# Side-chain requirements of a minibinder for a MobA-like NTP transferase domain

A surface that mixes exposed hydrocarbon with charges and backbone polar groups poses a chemical problem: a partner must cover the nonpolar parts without stranding the polar ones away from water. The target here, a MobA-like NTP transferase domain-containing protein from Desulfurococcaceae, presented such a surface to two helices of a 63-residue minibinder. All structures and binding outcomes were computed, not measured.

Target sequence: MTTSEVVLKMFKIPVCLIMAGGRGSRYGSPSKVVVNVCGKPLIEHVIDVVKPLCGCVVIAISKHTSGFAVITKLCSRLYVECVETLGEDYVEDLSLLIYSLPKPTLVVSGDVFTYTSVIEDFTVKALKTDGDVVTMTILKNGVEELIGISLFKGCGGSWSNIAYDSSKAIDVDTPSDLEIVERLCRQGMLTA

Starting binder: DKFEEEFREFLRKYIKEAFKEIREFIKKFGNDKEAKEEVKEELKEKFGKEQEEDFEEFLELKQ

Predicted starting complex, target first:
Amino acid sequence: MTTSEVVLKMFKIPVCLIMAGGRGSRYGSPSKVVVNVCGKPLIEHVIDVVKPLCGCVVIAISKHTSGFAVITKLCSRLYVECVETLGEDYVEDLSLLIYSLPKPTLVVSGDVFTYTSVIEDFTVKALKTDGDVVTMTILKNGVEELIGISLFKGCGGSWSNIAYDSSKAIDVDTPSDLEIVERLCRQGMLTA
Amino acid sequence: DKFEEEFREFLRKYIKEAFKEIREFIKKFGNDKEAKEEVKEELKEKFGKEQEEDFEEFLELKQ
Repeated sequence: MTTSEVVLKMFKIPVCLIMAGGRGSRYGSPSKVVVNVCGKPLIEHVIDVVKPLCGCVVIAISKHTSGFAVITKLCSRLYVECVETLGEDYVEDLSLLIYSLPKPTLVVSGDVFTYTSVIEDFTVKALKTDGDVVTMTILKNGVEELIGISLFKGCGGSWSNIAYDSSKAIDVDTPSDLEIVERLCRQGMLTA
Repeated sequence: DKFEEEFREFLRKYIKEAFKEIREFIKKFGNDKEAKEEVKEELKEKFGKEQEEDFEEFLELKQ
């Protein structure tokens, strides 16, 4: 049994990386990762969704996001580690971090609303799918769009996609996206 | 589980040390495009094989 196989038996994912260093240009500010959804910051929802599946959570922050009090508080939580990146290019920031992290590493954008059951389903499928990187896509009007959720089994190279319907994950880019996510979050609290 | 907690602490320490080294690389090379690809190759070599060996050593010590 390889080291990776033993680690996966204890935790499905040794490390979950949350990318939270961007400017939030389409939303109008970097504050979108700390916007409240059902009274809890969006990035805290992301942490709580992935943490049951991960050994450790890493939050990639930047000069654009590190000044929020919520971020400082989250960075002090047990088994949450923060790393500051430049925050100017998502792919560039990710490429520097991914070499240092144990594989598999789940990468999730800090502005994505989703569910632990969705992440778990994706991870199980992604481990069985060929490719160094397996990426979740969302089907919108017959077009697959990237949602900022990927499982890195290697540092790059080969790539595969797994498509999910648009109800499974929503990236919060606009205030209208926030309205949708608020409604879904409240409905989930009532049916849970 | 005590072994699970020890492994999480190992992960936490490993991640902290790795990020300290990444911060040092970024300071040395900054946003120099020409140096960026060389930095990526150095990081790839440094963390790829060494990371697997460190994890195997940890697991052997906890047998």

Each mutant was made from, and compared with, the best design up to that point, termed the baseline.

## Polar groups along both helices

The first mutant combined Leu11 to Thr, Arg23 to Lys and Lys40 to Val. Predicted binding was enhanced, and it became the baseline. Binder Leu11 had only grazed the target, whereas Thr11 rested against target Cys56. Binder Val40 kept the lysine's contact with target Tyr99 and added Ser95, while position 23 lost its marginal contacts. Compact, branched side chains may have fitted better, but no substitution could be credited individually.

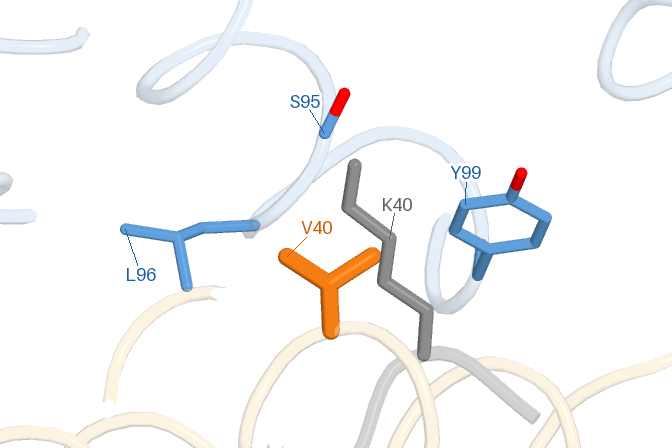
Lys40 to Val is shown with the old side chain in gray, the new one in orange, and target Ser95, Leu96 and Tyr99 in blue. Throughout, dashed lines are the polar contacts of just the one model drawn; only those that persist from model to model count as bonds in the text.

In the presence of Gln51 to Met, modelled binding appeared essentially unaffected, and the baseline was retained. Methionine kept the contacts with target Ser100 and Leu101 and reached Pro102, but gave up a hydrogen bond to Lys103. Added nonpolar contact may have offset the polar loss.

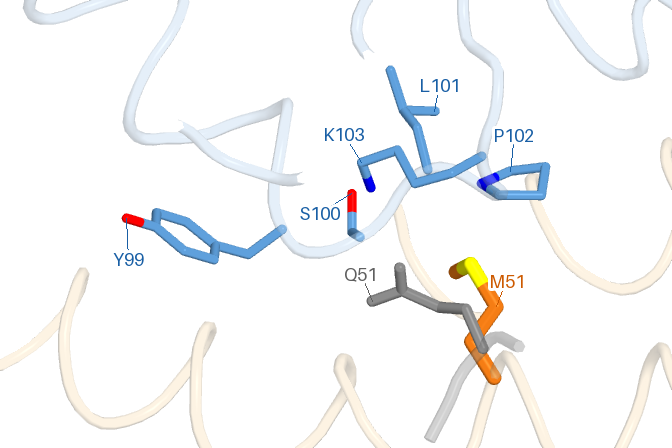
Gln51 to Met is shown beside target residues Tyr99 through Lys103.

Lys16 to Gln was predicted to be binding-neutral and was not kept. A salt bridge to target Glu81 became a hydrogen bond to the same residue, suggesting that a neutral donor served about as well as a positive charge.

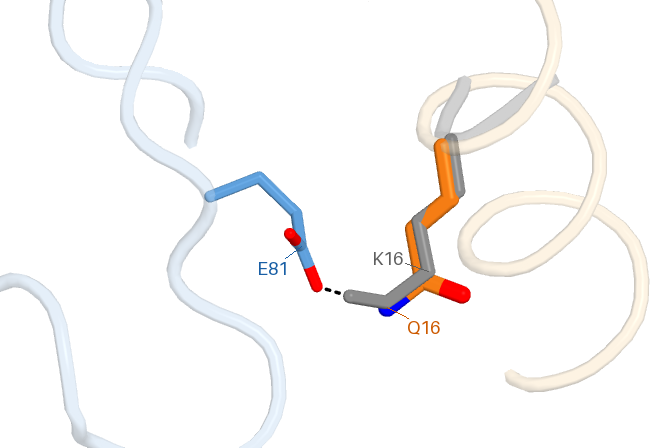
Lys16 to Gln is shown with target Glu81.

For Phe55 to Tyr, the computed effect on binding was favorable, and this mutant became the baseline. Both rings lay against target Thr3 and Pro102, so local contacts did not explain the gain. Elsewhere, binder Phe29 newly engaged target Leu86, Glu92 and Leu96, possibly reflecting a subtle change in seating.

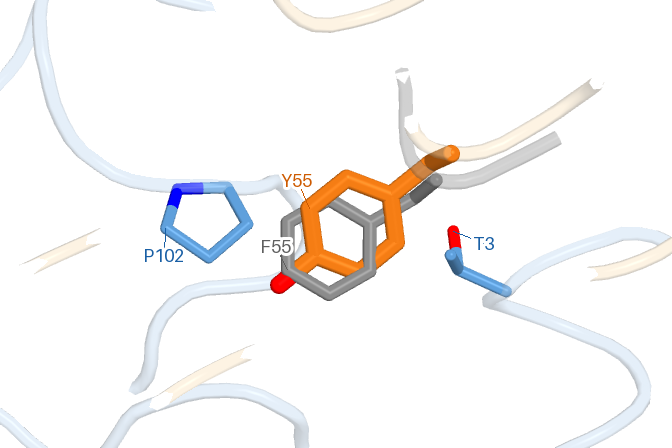
Phe55 to Tyr is shown with target Thr3 and Pro102.

## The Tyr99 helix and neighboring strands of the target

Due to Lys44 to Glu, the modelled interaction was severely undermined, and lysine was retained. Both side chains touched target Tyr99, although binder Ile15 exchanged target Val15 and Val58 for Leu101. The charge reversal may have been electrostatically unfavorable, but the contacts identified no repelling partner.

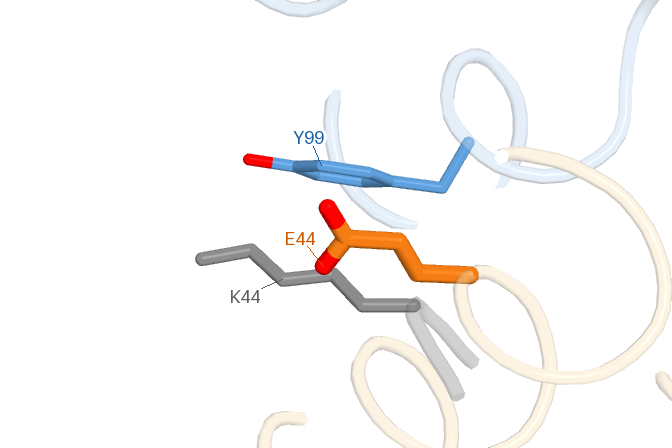
Lys44 to Glu is shown with target Tyr99.

Ile15 to Met was examined next. Predicted binding was greatly diminished, and the baseline stood. Methionine still met target Val15, Cys56 and Val58 but traded Glu81 for Leu101, while binder Phe29 lost its contacts. The longer, more flexible chain probably sat less well on these strands than branched isoleucine.

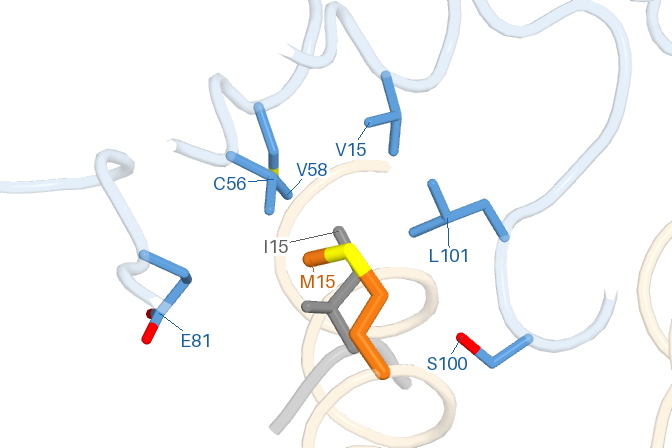
Ile15 to Met is shown among target Val15, Cys56, Val58, Glu81 and Leu101.

With Leu43 to Gln present, computed binding appeared diminished, so leucine was kept. It had covered target Leu96 and Tyr99, whereas glutamine instead formed a hydrogen bond to Ser100. That bond apparently did not repay the loss of hydrophobic contact along the target helix.

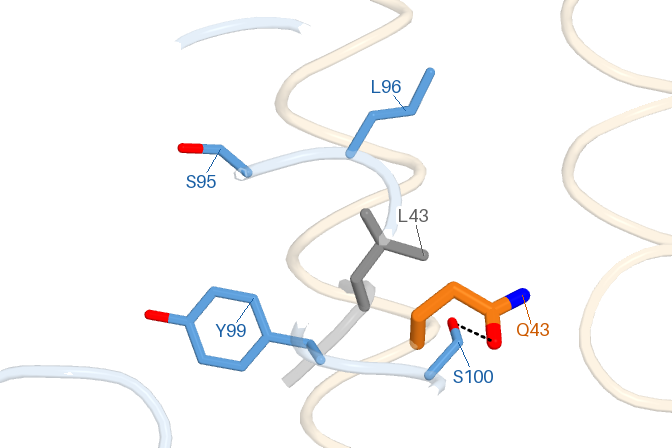
Leu43 to Gln is shown with target Ser95, Leu96, Tyr99 and Ser100.

Ala18 to Ile was a predicted loss for binding and was discarded. Alanine had scarcely reached target Ser100. Isoleucine made fuller contact, but binder Phe29 disengaged from target Leu86, Glu92 and Leu96. The added bulk may have propped the helix away from the surface.

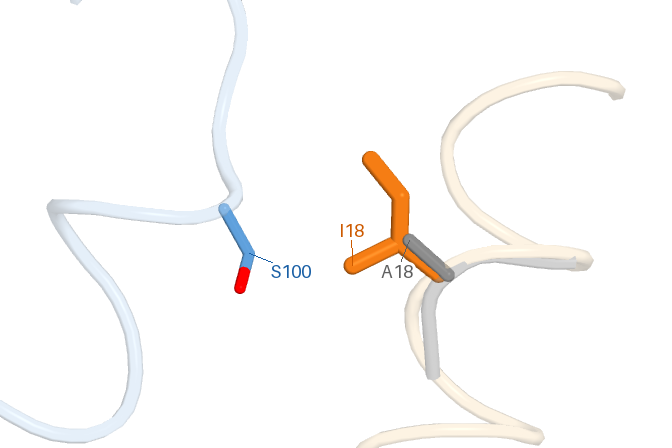
Ala18 to Ile is shown with target Ser100.

The modelled effect of Phe47 to Leu on binding was unfavorable, leaving the baseline unchanged. The ring had spanned target Tyr99 and Ser100, while leucine reached only Ser100, and binder Phe29 again lost its contacts. A broad aromatic face seemed better suited to this spot.

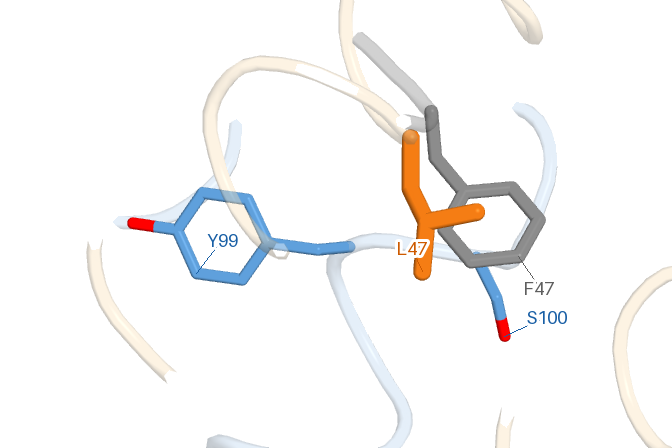
Phe47 to Leu is shown with target Tyr99 and Ser100.

## The N-terminal region and Pro102 loop of the target

Owing to Leu59 to Asn, the predicted interaction was weakened, and leucine stayed. Contacts with target Thr2 and Thr3 gave way to contact with Val6, and binder Tyr55 also parted from target Thr3. A small amide was probably a poorer cover for the target's N-terminus than a hydrocarbon chain.

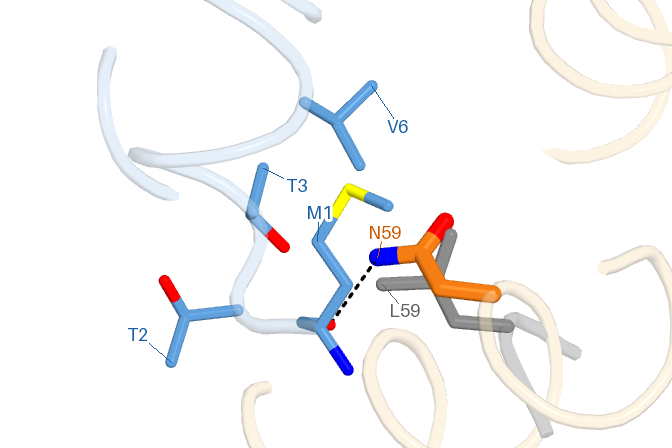
Leu59 to Asn is shown with target Met1, Thr2, Thr3 and Val6.

Gln51 to Thr and Asp54 to Phe were examined together. Computed binding was enhanced, and both entered the baseline. Binder Gln51 had by then been hydrogen-bonded to the backbone of target Leu101. Threonine instead lay along target Ser100, Leu101 and Pro102, with a backbone-to-backbone hydrogen bond to Lys103. Binder Phe54 covered target Pro14 and Pro102, where aspartate had lacked a lasting partner. Aromatic rings commonly pair well with prolines, although the two contributions were not separated.

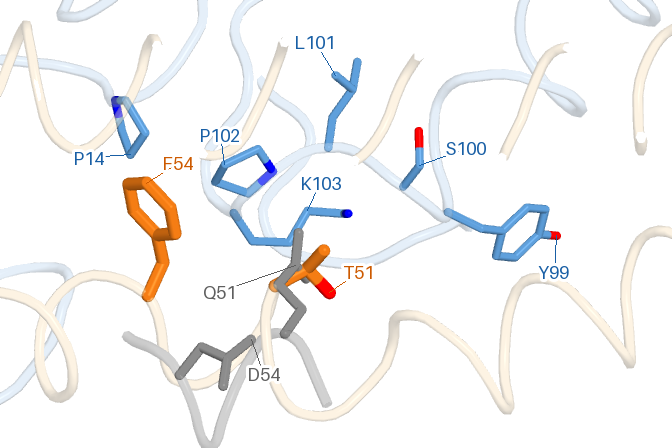
Gln51 to Thr and Asp54 to Phe are shown with target Pro14 and Tyr99 through Lys103.

In the presence of Thr51 to Val, predicted binding appeared sharply diminished, and threonine was retained. The similarly shaped valine still touched target Ser100, Leu101 and Pro102, but the hydrogen bond to Lys103 disappeared. Because that bond joined two backbones, the threonine hydroxyl could have supported it only indirectly, perhaps through local conformation. Methionine had been tolerated in an earlier baseline, so polarity alone was an incomplete explanation.

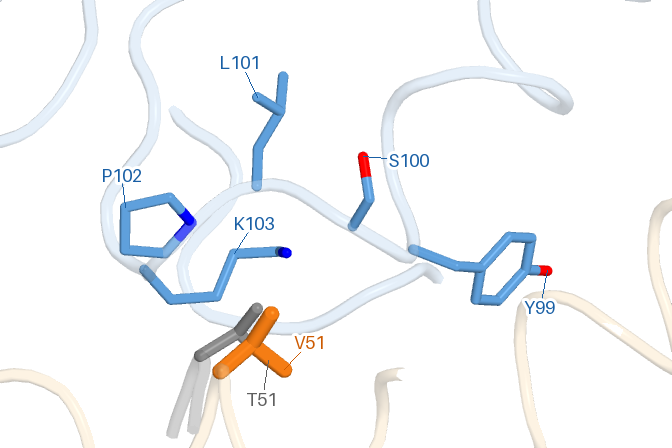
Thr51 to Val is shown beside target residues Tyr99 through Lys103.

Thr11 to Gly was a large loss for modelled binding and was not carried forward. Contact with target Cys56 vanished, as did a hydrogen bond from binder Tyr14 to the backbone of target Ser100. Glycine probably left a gap and may also have loosened the first helix.

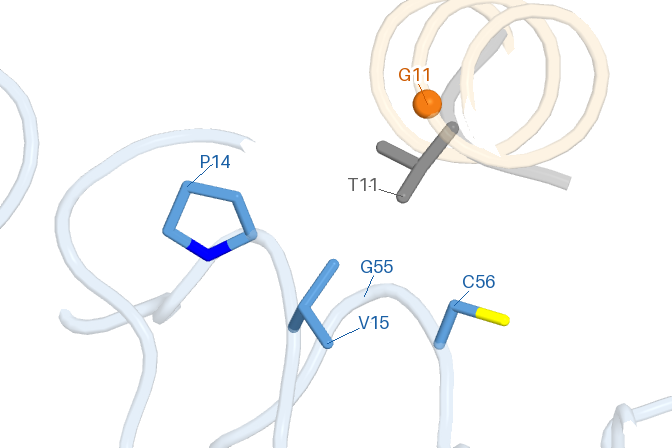
Thr11 to Gly is shown with target Pro14, Val15, Gly55 and Cys56.

For the combination of Phe47 to Leu, Glu52 to Asp and Tyr55 to Phe, the predicted effect was unfavorable, and the baseline stood. Binder Tyr55 had by this stage contacted target Thr3, Val6, Val7 and Pro14 and formed a hydrogen bond to the Lys12 backbone. In the mutant, the binder shifted and its Phe55 met only target Pro102. Binder Leu47 touched target Tyr99 as well as Ser100, and position 52 remained unengaged. Leucine at 47 and phenylalanine at 55 had each fared worse in single comparisons, so both may have contributed.

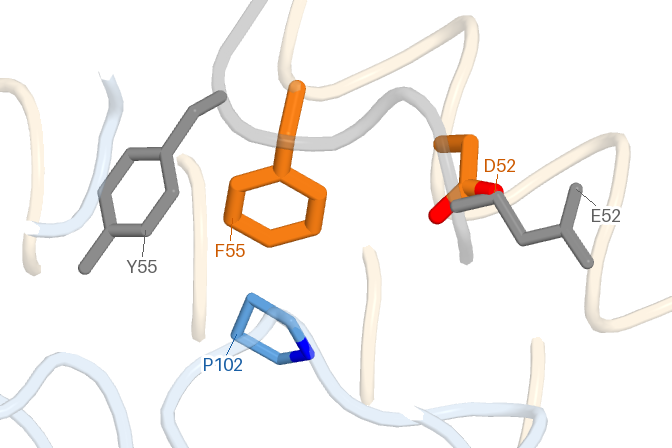
Tyr55 to Phe and Glu52 to Asp are shown with target Pro102, with the old binder superimposed on the new pose.

Due to Glu50 to Val, the computed interaction was reinforced, and the substitution was kept. Glutamate had made no persistent contact, whereas valine settled against target Ser100, Leu101 and Pro102. Covering this stretch with a nonpolar group, which is easier to remove from water than a carboxylate, apparently outweighed the loss of binder Tyr14's contacts with target Ser100 and Pro102.

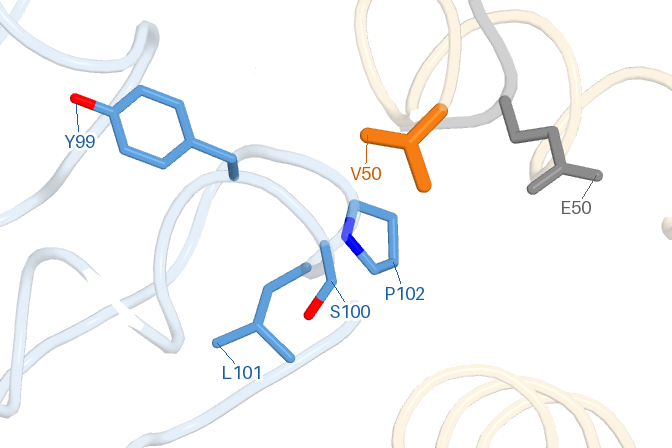
Glu50 to Val is shown beside target residues Tyr99 through Pro102.

## The interface as a whole

The best design carried Leu11 to Thr, Arg23 to Lys, Lys40 to Val, Glu50 to Val, Gln51 to Thr, Asp54 to Phe and Phe55 to Tyr. Its predicted binding was far better than that of the starting binder, and its interface was modelled with confidence.

Final binder: DKFEEEFREFTRKYIKEAFKEIKEFIKKFGNDKEAKEEVVEELKEKFGKVTEEFYEEFLELKQ

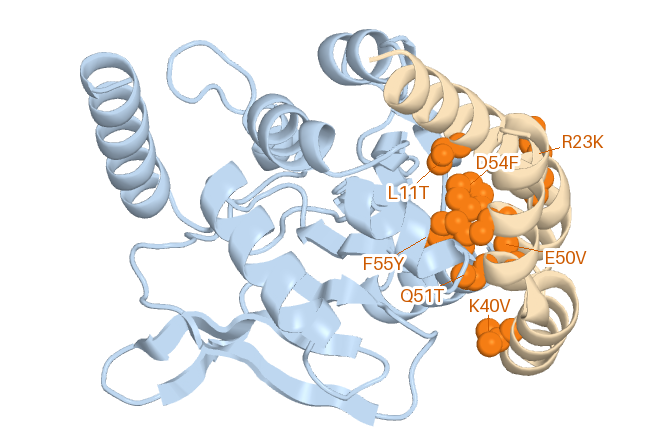
The final complex is shown with the target in pale blue, the binder in pale orange, and side chains that differ from the start as orange spheres.

The predictions favored close, largely nonpolar coverage of the target's Pro102 loop, Pro14 and N-terminal region. On the binder, this meant a compact hydrophobe at 50, threonine rather than valine at 51, an aromatic ring at 54 (introduced only alongside Thr51), tyrosine at 55 and leucine at 59. Along the target's Tyr99 helix, they favored binder Leu43, aromatic Phe47, lysine rather than glutamate at 44, and a small residue at 18. Against the target's strands, they favored branched Thr11 and Ile15 on the binder, while position 16 accepted either lysine or glutamine.

The predictions disfavored amides in place of the interfacial leucines, glycine at 11, methionine at 15, extra bulk at 18 and leucine at 47. Many poorer mutants also lost contacts between binder Phe29 and the target's Leu86, Glu92 and Leu96 patch. Although that position was never varied, the pattern suggested that a new local contact was worth little if it unseated this end of the binder.